The target was an acyl-CoA thioesterase from Halieaceae: MNKFAVTITPRFYETDALGHINNAVIAAWFEVARVRFLESLGESEPSSAKDWILASFQIDFVAETFYGQDVVAKITGAEVGNSSLTVLCEMLQGDSVTVKGRAVLVHMDTSEKKPARIPDWLREKVAAYSS

The starting antibody Fv, numbered sequentially along each chain, was: VH: QVQLVQSGAEVKKPGASVKVSCKASGYTFTKHSLNWMRQAPGQGLEWMGWIFIARGLATYADKFQGRVTFTLDTSISTAYMELSRLRSDDTAVYYCARLPPEGILPRIFIDIWGQGTLVTVSS VL: DVVMTQSPLSLPVTLGQPASISCRSSQSLVDILGDNVLHWYLQKPGQSPQLLIYLASDRYSGVPDRFSGSGSGTDFTLKISRVEAEDVGVYYCMQILELPLTFGQGTKLEIK

Predicted structure:
Amino acid sequence: MNKFAVTITPRFYETDALGHINNAVIAAWFEVARVRFLESLGESEPSSAKDWILASFQIDFVAETFYGQDVVAKITGAEVGNSSLTVLCEMLQGDSVTVKGRAVLVHMDTSEKKPARIPDWLREKVAAYSS
Amino acid sequence: QVQLVQSGAEVKKPGASVKVSCKASGYTFTKHSLNWMRQAPGQGLEWMGWIFIARGLATYADKFQGRVTFTLDTSISTAYMELSRLRSDDTAVYYCARLPPEGILPRIFIDIWGQGTLVTVSS
Amino acid sequence: DVVMTQSPLSLPVTLGQPASISCRSSQSLVDILGDNVLHWYLQKPGQSPQLLIYLASDRYSGVPDRFSGSGSGTDFTLKISRVEAEDVGVYYCMQILELPLTFGQGTKLEIK
Repeated sequence: MNKFAVTITPRFYETDALGHINNAVIAAWFEVARVRFLESLGESEPSSAKDWILASFQIDFVAETFYGQDVVAKITGAEVGNSSLTVLCEMLQGDSVTVKGRAVLVHMDTSEKKPARIPDWLREKVAAYSS
Repeated sequence: QVQLVQSGAEVKKPGASVKVSCKASGYTFTKHSLNWMRQAPGQGLEWMGWIFIARGLATYADKFQGRVTFTLDTSISTAYMELSRLRSDDTAVYYCARLPPEGILPRIFIDIWGQGTLVTVSS
Repeated sequence: DVVMTQSPLSLPVTLGQPASISCRSSQSLVDILGDNVLHWYLQKPGQSPQLLIYLASDRYSGVPDRFSGSGSGTDFTLKISRVEAEDVGVYYCMQILELPLTFGQGTKLEIK
């Protein structure tokens, strides 16, 4: 089973004067990738604060990401807790991993404004993805 | 003081080549990139391409691909733009212009321009 | 290519009066971080262009506060609250969202 991936072509405004991709842009690319991932699993509004809160994320810049070459943002793992979803990502240029990321999302009951249990349909989708 | 100083005006015949120099001073040349633009007499500005100085990596506008080459001499903090197979419609003032250095919240924009180099192509 | 359209192309203004220049792009200039990557330049007679406004609304260092930029997406405006003699020249908007980088046609501001 192929892992979910998004191909990104870096743009002129996304680079610094040395040809390295701006760190804030890399963080934005991870957000796009994890939102698209949730959509691919069937979540209709994954970017809405209504149902999800980003509780934390971590980005490790393990090599430089360069302008002039496509970047593949790949979801390498996903795990569900009771109300949390942990998403692991990598970014690659060619065969080289340049960035590693980890995000923790918390599912919310918008009426109670409290964490809510991850729905069973999503638990099954994540389990099938990670298998 | 930060400045870009370009070579003097040139007169060329159709079919010839021209090489415009752009010497940087007052900042660390290799921590920046440069754009090249031109402006035909009485006309607006046209982007020709840019170069990442530290990597020597150039990107050219499609219109100039195959006719323009950007080169560097980092030992004298100087960039060059060479335009070949000149035509009369290449008559313009040519500018080099820098991008600012990387910062904590870097936003890319062109801040400093050279004084311009008039290239006249006539028979 | 992203087309940048300025209006007016000629702008005669009485000293001390406000001036307004419009710039419209053929596509949204909003980048992935939510910023509008649109810059304004002034080319005074016989000089090279100089940066006035970057990211649609941020004044570059040393630019008087009578200059302001606004707008988002495809529609942008440069305003001069009170025109001075030193403001004469051609004003250009420029986008950096897509290659090739493109400029508006220019707006020639003159004192009448």

All structures and effects on binding described here were predicted by computation, not measured.

Heavy Trp50→Arg replaced a CDR-H2 ring that rested against target Phe12, Thr15 and Tyr67. The variant ranked lower than the start. Arginine kept only the Phe12 contact, which suggested that a flexible, charged chain was a poor substitute for a broad ring on this largely aromatic patch.

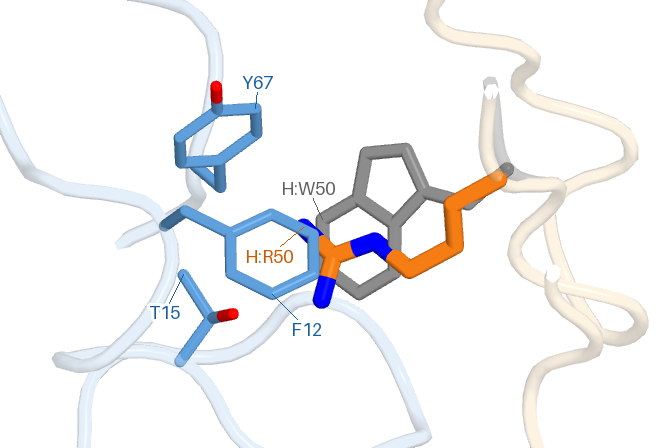
Heavy Trp50→Arg, with the old side chain in gray, the new one in orange, and target Phe12, Thr15 and Tyr67 in blue. Dashes in these pictures mark polar contacts in a single prediction; the text counts only contacts that most of the models share.

Heavy Phe52→Val shrank a nearby side chain that lay across target Thr15, Ala17, Leu18, Gly19 and Tyr67. The replacement was predicted to be harmless, without being helpful, so the start remained the running best. Valine reached only Leu18, but new light-chain contacts with target Arg11, Phe12 and Tyr13 may have offset the loss.

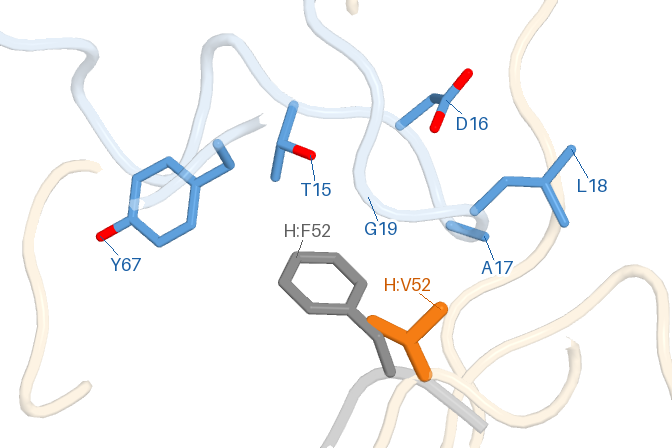
Heavy Phe52→Val beside target Thr15 through Gly19 and Tyr67.

Heavy Phe52→Tyr/Arg55→Ser added a hydroxyl to that same ring and shortened the CDR-H2 residue touching target Phe66. This pair ranked far lower than the start. The complex could not be modelled reliably, so no contacts explained the result, and neither replacement could be blamed alone.

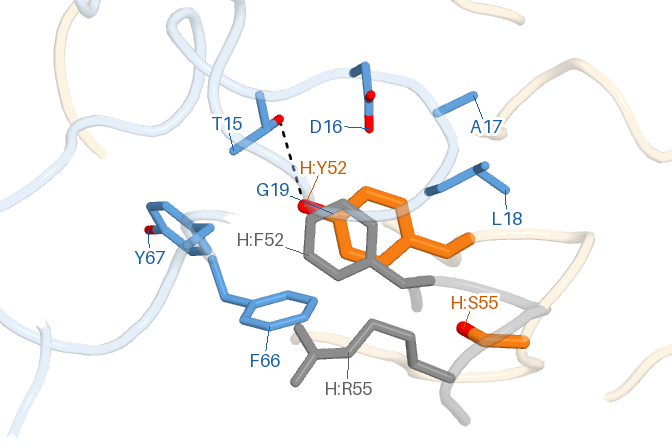
Heavy Phe52→Tyr/Arg55→Ser with target Thr15 through Gly19, Phe66 and Tyr67.

In CDR-H3, heavy Pro100→Ala replaced a residue that only grazed target Ala17. It was predicted to strengthen binding, and the variant became the running best. Alanine made no lasting contact itself, but heavy Gly103 gained a backbone hydrogen bond with target Ala17, and heavy Ile104 met target Asp16 in place of heavy Glu102. Removing the rigid proline probably let the loop resettle and separate two negative charges. Target Tyr13 also exchanged a hydrogen bond with light Ile32 for one with light Asp35.

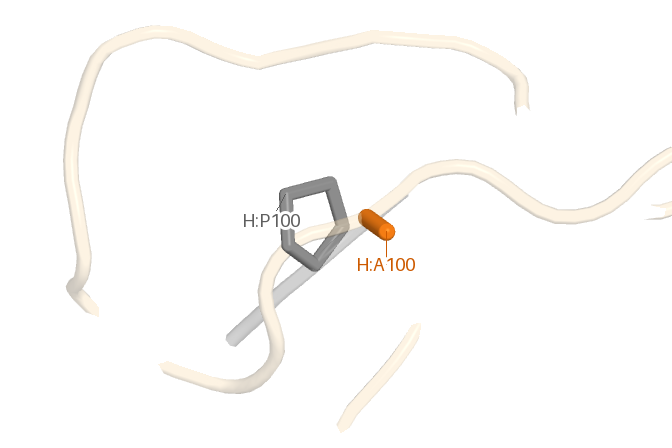
Heavy Pro100→Ala, with no target residue near enough to be drawn.

Heavy Lys31→Ile put a branched hydrocarbon in CDR-H1, where lysine had brushed target Ala17 and Leu18. The variant ranked lower than the running best. Isoleucine settled against Leu18, but heavy Phe52 lost target Thr15 and Tyr67, and the bond from heavy Gly103 disappeared. The local gain apparently cost more in the neighbouring loops than it was worth.

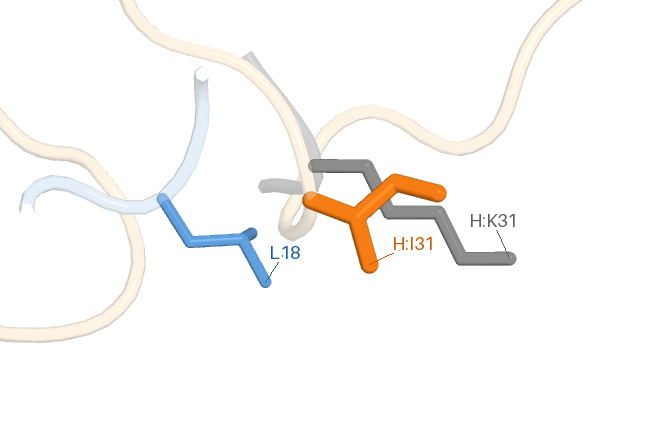
Heavy Lys31→Ile next to target Leu18.

Heavy Pro106→Lys/light Ile96→Leu altered both CDR3 loops. The proline had skimmed target Asn22, while the isoleucine lay against target Phe12 and Tyr13 and shared a backbone hydrogen bond with the latter. Predicted to be helpful, the pair joined heavy Ala100 in the running best. Lysine remained marginal and leucine kept only Phe12. However, the backbone of heavy Leu105 now bonded to Asn22 and heavy Arg107 engaged Tyr13, although heavy Gly103 and Ile104 lost their earlier contacts. A repositioned CDR-H3 may have explained the gain, which could not be assigned to either replacement alone.

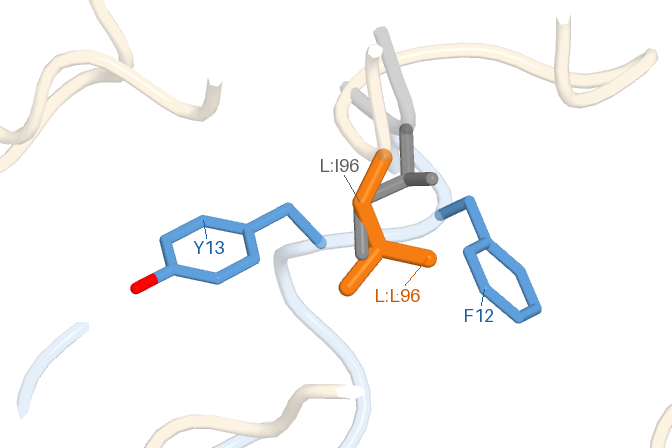
Light Ile96→Leu beside target Phe12 and Tyr13.

Heavy Phe52→Ser placed a small polar residue where the ring now covered target Thr15, Leu18, Gly19 and Tyr67. This variant ranked higher and became the running best. Serine hydrogen-bonded to the Leu18 backbone, heavy Ala54 gained contact with Leu18, and heavy Arg55 reached Gly19 and bonded to the Tyr67 backbone. Since valine had brought no gain in the starting design, the benefit probably came from pairing small size with a hydroxyl close to the main chain. Tyrosine would have held its hydroxyl much farther out.

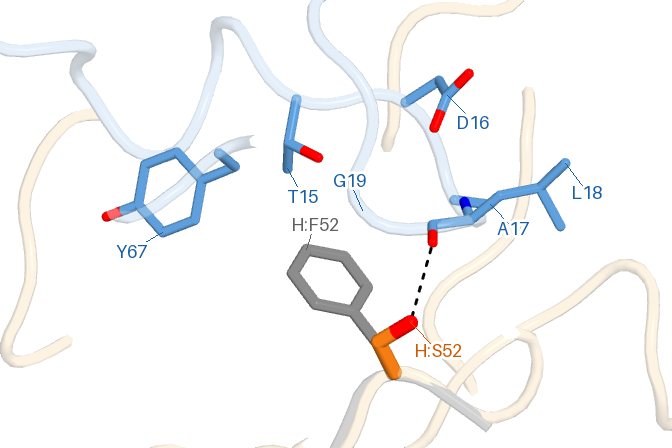
Heavy Phe52→Ser with target Thr15 through Gly19 and Tyr67.

Heavy Arg107→Asn shortened the CDR-H3 side chain that lay along target Tyr13 and bonded to its backbone. Binding was predicted to weaken. Asparagine still made a hydrogen bond to Tyr13 but no longer packed against it, and the bonds from heavy Arg55 to target Gly19 and heavy Leu105 to target Asn22 were lost. Arginine's length likely mattered because it allowed packing and hydrogen bonding at once.

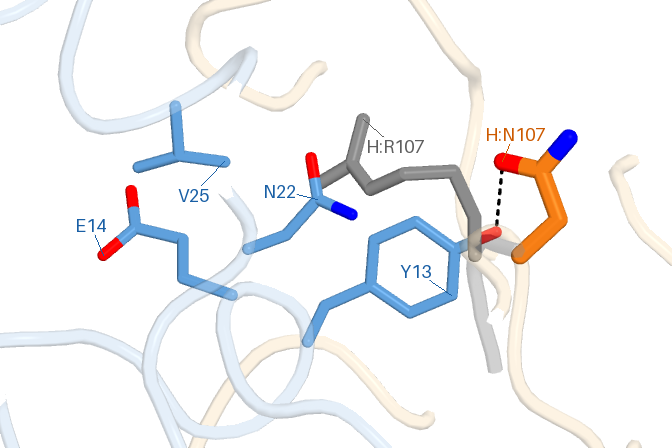
Heavy Arg107→Asn near target Tyr13, Glu14, Asn22 and Val25.

Heavy Ala100→Trp/Arg107→Thr enlarged a residue at the fringe of target Ala17 and again removed the arginine on target Tyr13. The combination ranked far below the running best. Tryptophan found no stable partner on the target, threonine scarcely reached Tyr13, and the same bonds to target Gly19 and Asn22 vanished. Losing arginine plausibly contributed, as before, and the added bulk may have distorted the loop, but the two effects were not separated.

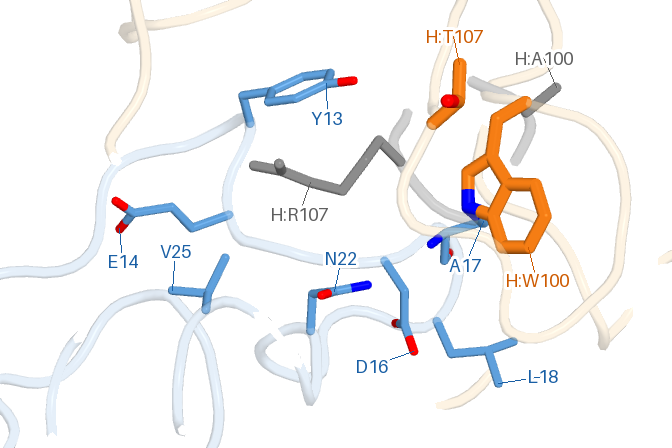
Heavy Ala100→Trp/Arg107→Thr among target residues including Tyr13, Ala17 and Asn22.

Heavy Ala54→Ile offered a larger hydrophobic surface where CDR-H2 touched target Leu18. The ranking was essentially unchanged, and alanine was retained. Isoleucine met the same leucine and nothing more, suggesting that the position had room for extra bulk but little use for it.

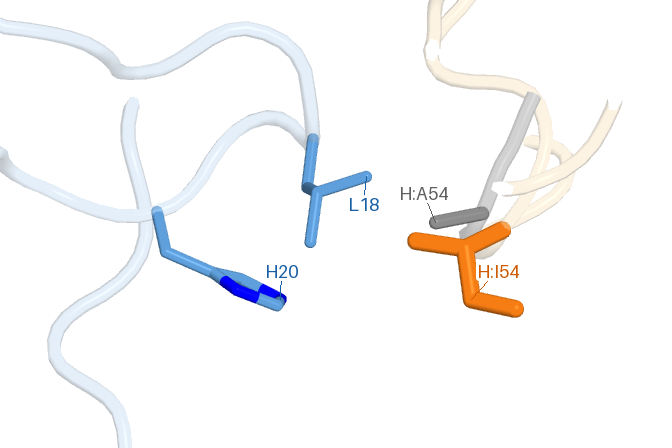
Heavy Ala54→Ile beside target Leu18 and His20.

Light Asp35→Thr removed a CDR-L1 carboxylate from a residue that both touched and hydrogen-bonded to target Tyr13. It was predicted to be harmless but offered no advantage, so the running best stood. Threonine preserved the packing without the hydrogen bond, implying that this bond contributed little on balance.

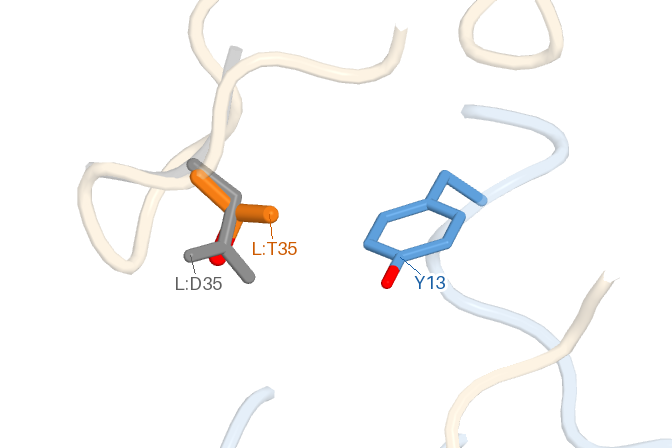
Light Asp35→Thr next to target Tyr13.

Heavy Ile108→Arg introduced a charge at a CDR-H3 position nestled among target Phe12, Tyr13, Thr15, Asp16 and Ala17. The replacement was predicted to weaken binding greatly. Arginine formed hydrogen bonds with Phe12, Tyr13 and Thr15, yet stopped packing against both aromatic residues, while heavy Arg55 lost its bonds to target Gly19 and Tyr67. The new polar contacts probably could not repay the cost of losing a hydrophobic fit and partly burying a charge.

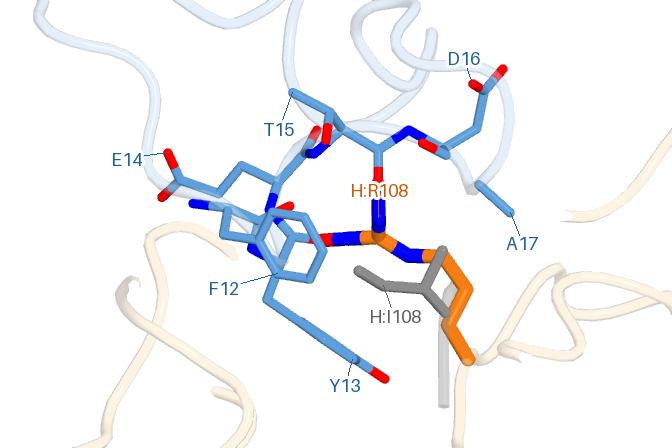
Heavy Ile108→Arg with target Phe12 through Ala17.

Heavy His32→Arg lengthened a CDR-H1 residue that made only glancing contact with target Ala17 and Leu18. The variant ranked much lower than the running best. Arginine's own contacts were just as faint and did not explain the drop. The effect may have been indirect: despite some gains elsewhere, heavy Arg55 let go of target Gly19, and heavy Leu105 lost its bond to target Asn22.

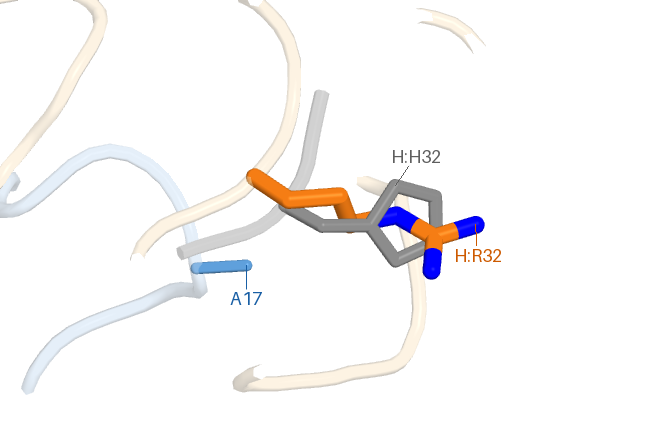
Heavy His32→Arg near target Ala17.

Light Leu96→Trp/Leu97→Ile changed adjacent CDR-L3 residues. The first had touched target Phe12, while the second lay against target Arg11 and paired its backbone with those of Phe12 and Tyr13. Together the replacements were predicted to be harmful. Tryptophan contacted both aromatic residues and isoleucine met Tyr13, but the backbone pairing and the Arg11 contact at position 97 were gone, as were some CDR-H2 contacts. Added bulk, altered branching or both may have pushed the backbones out of register.

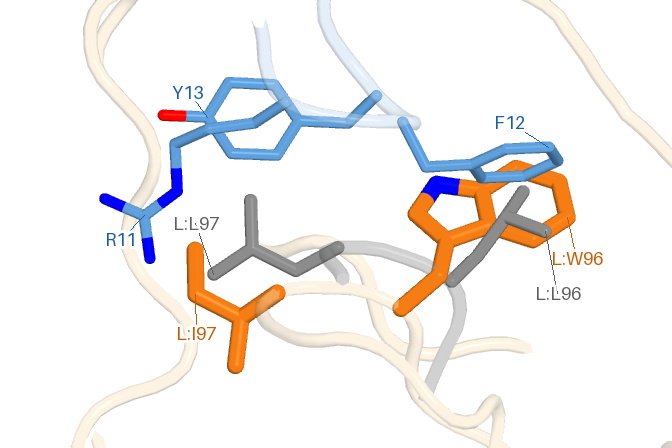
Light Leu96→Trp/Leu97→Ile with target Arg11, Phe12 and Tyr13.

The best design overall carried heavy Phe52→Ser/Pro100→Ala/Pro106→Lys and light Ile96→Leu. It ranked far higher than the start, and its interface was predicted with confidence. Its sequence was: VH: QVQLVQSGAEVKKPGASVKVSCKASGYTFTKHSLNWMRQAPGQGLEWMGWISIARGLATYADKFQGRVTFTLDTSISTAYMELSRLRSDDTAVYYCARLAPEGILKRIFIDIWGQGTLVTVSS VL: DVVMTQSPLSLPVTLGQPASISCRSSQSLVDILGDNVLHWYLQKPGQSPQLLIYLASDRYSGVPDRFSGSGSGTDFTLKISRVEAEDVGVYYCMQLLELPLTFGQGTKLEIK

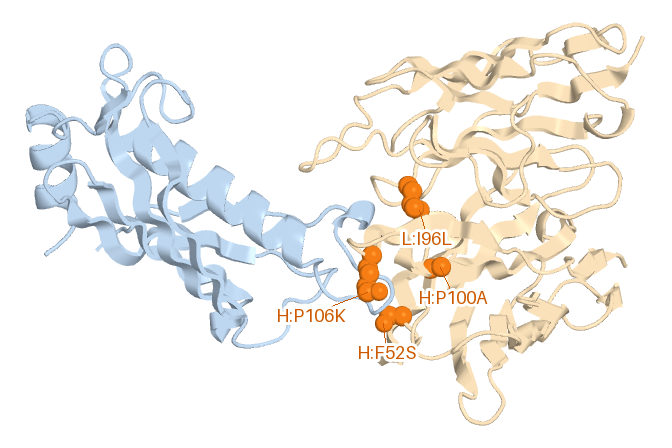
The final complex, with the target in pale blue, the binder in pale orange, and side chains that differ from the start as orange spheres.

Taken together, the predictions favored a binder that surrounded target Phe12 and Tyr13 with hydrophobic surface. This meant a broad aromatic ring at heavy 50, a branched hydrocarbon at heavy 108, and a long arginine at heavy 107 that could both pack and hydrogen-bond. In the favored design, light Leu96 touched target Phe12, light Leu97 paired with the target backbone, and light Glu98, which was never varied, formed a salt bridge with target Arg11.

Around target Ala17 through Gly19, the predictions favored hydrogen bonds to the backbone, supplied by a small serine at heavy 52 alongside heavy Ser33 and Arg55. They also preferred alanine to proline at heavy 100, with heavy Glu102 kept away from target Asp16. Heavy 54 and light 35 each tolerated the replacement tried. The changes to avoid were arginine at heavy 32, 50 or 108, isoleucine at heavy 31, a short side chain at heavy 107, and more generally any local contact gained at the expense of those in neighbouring loops.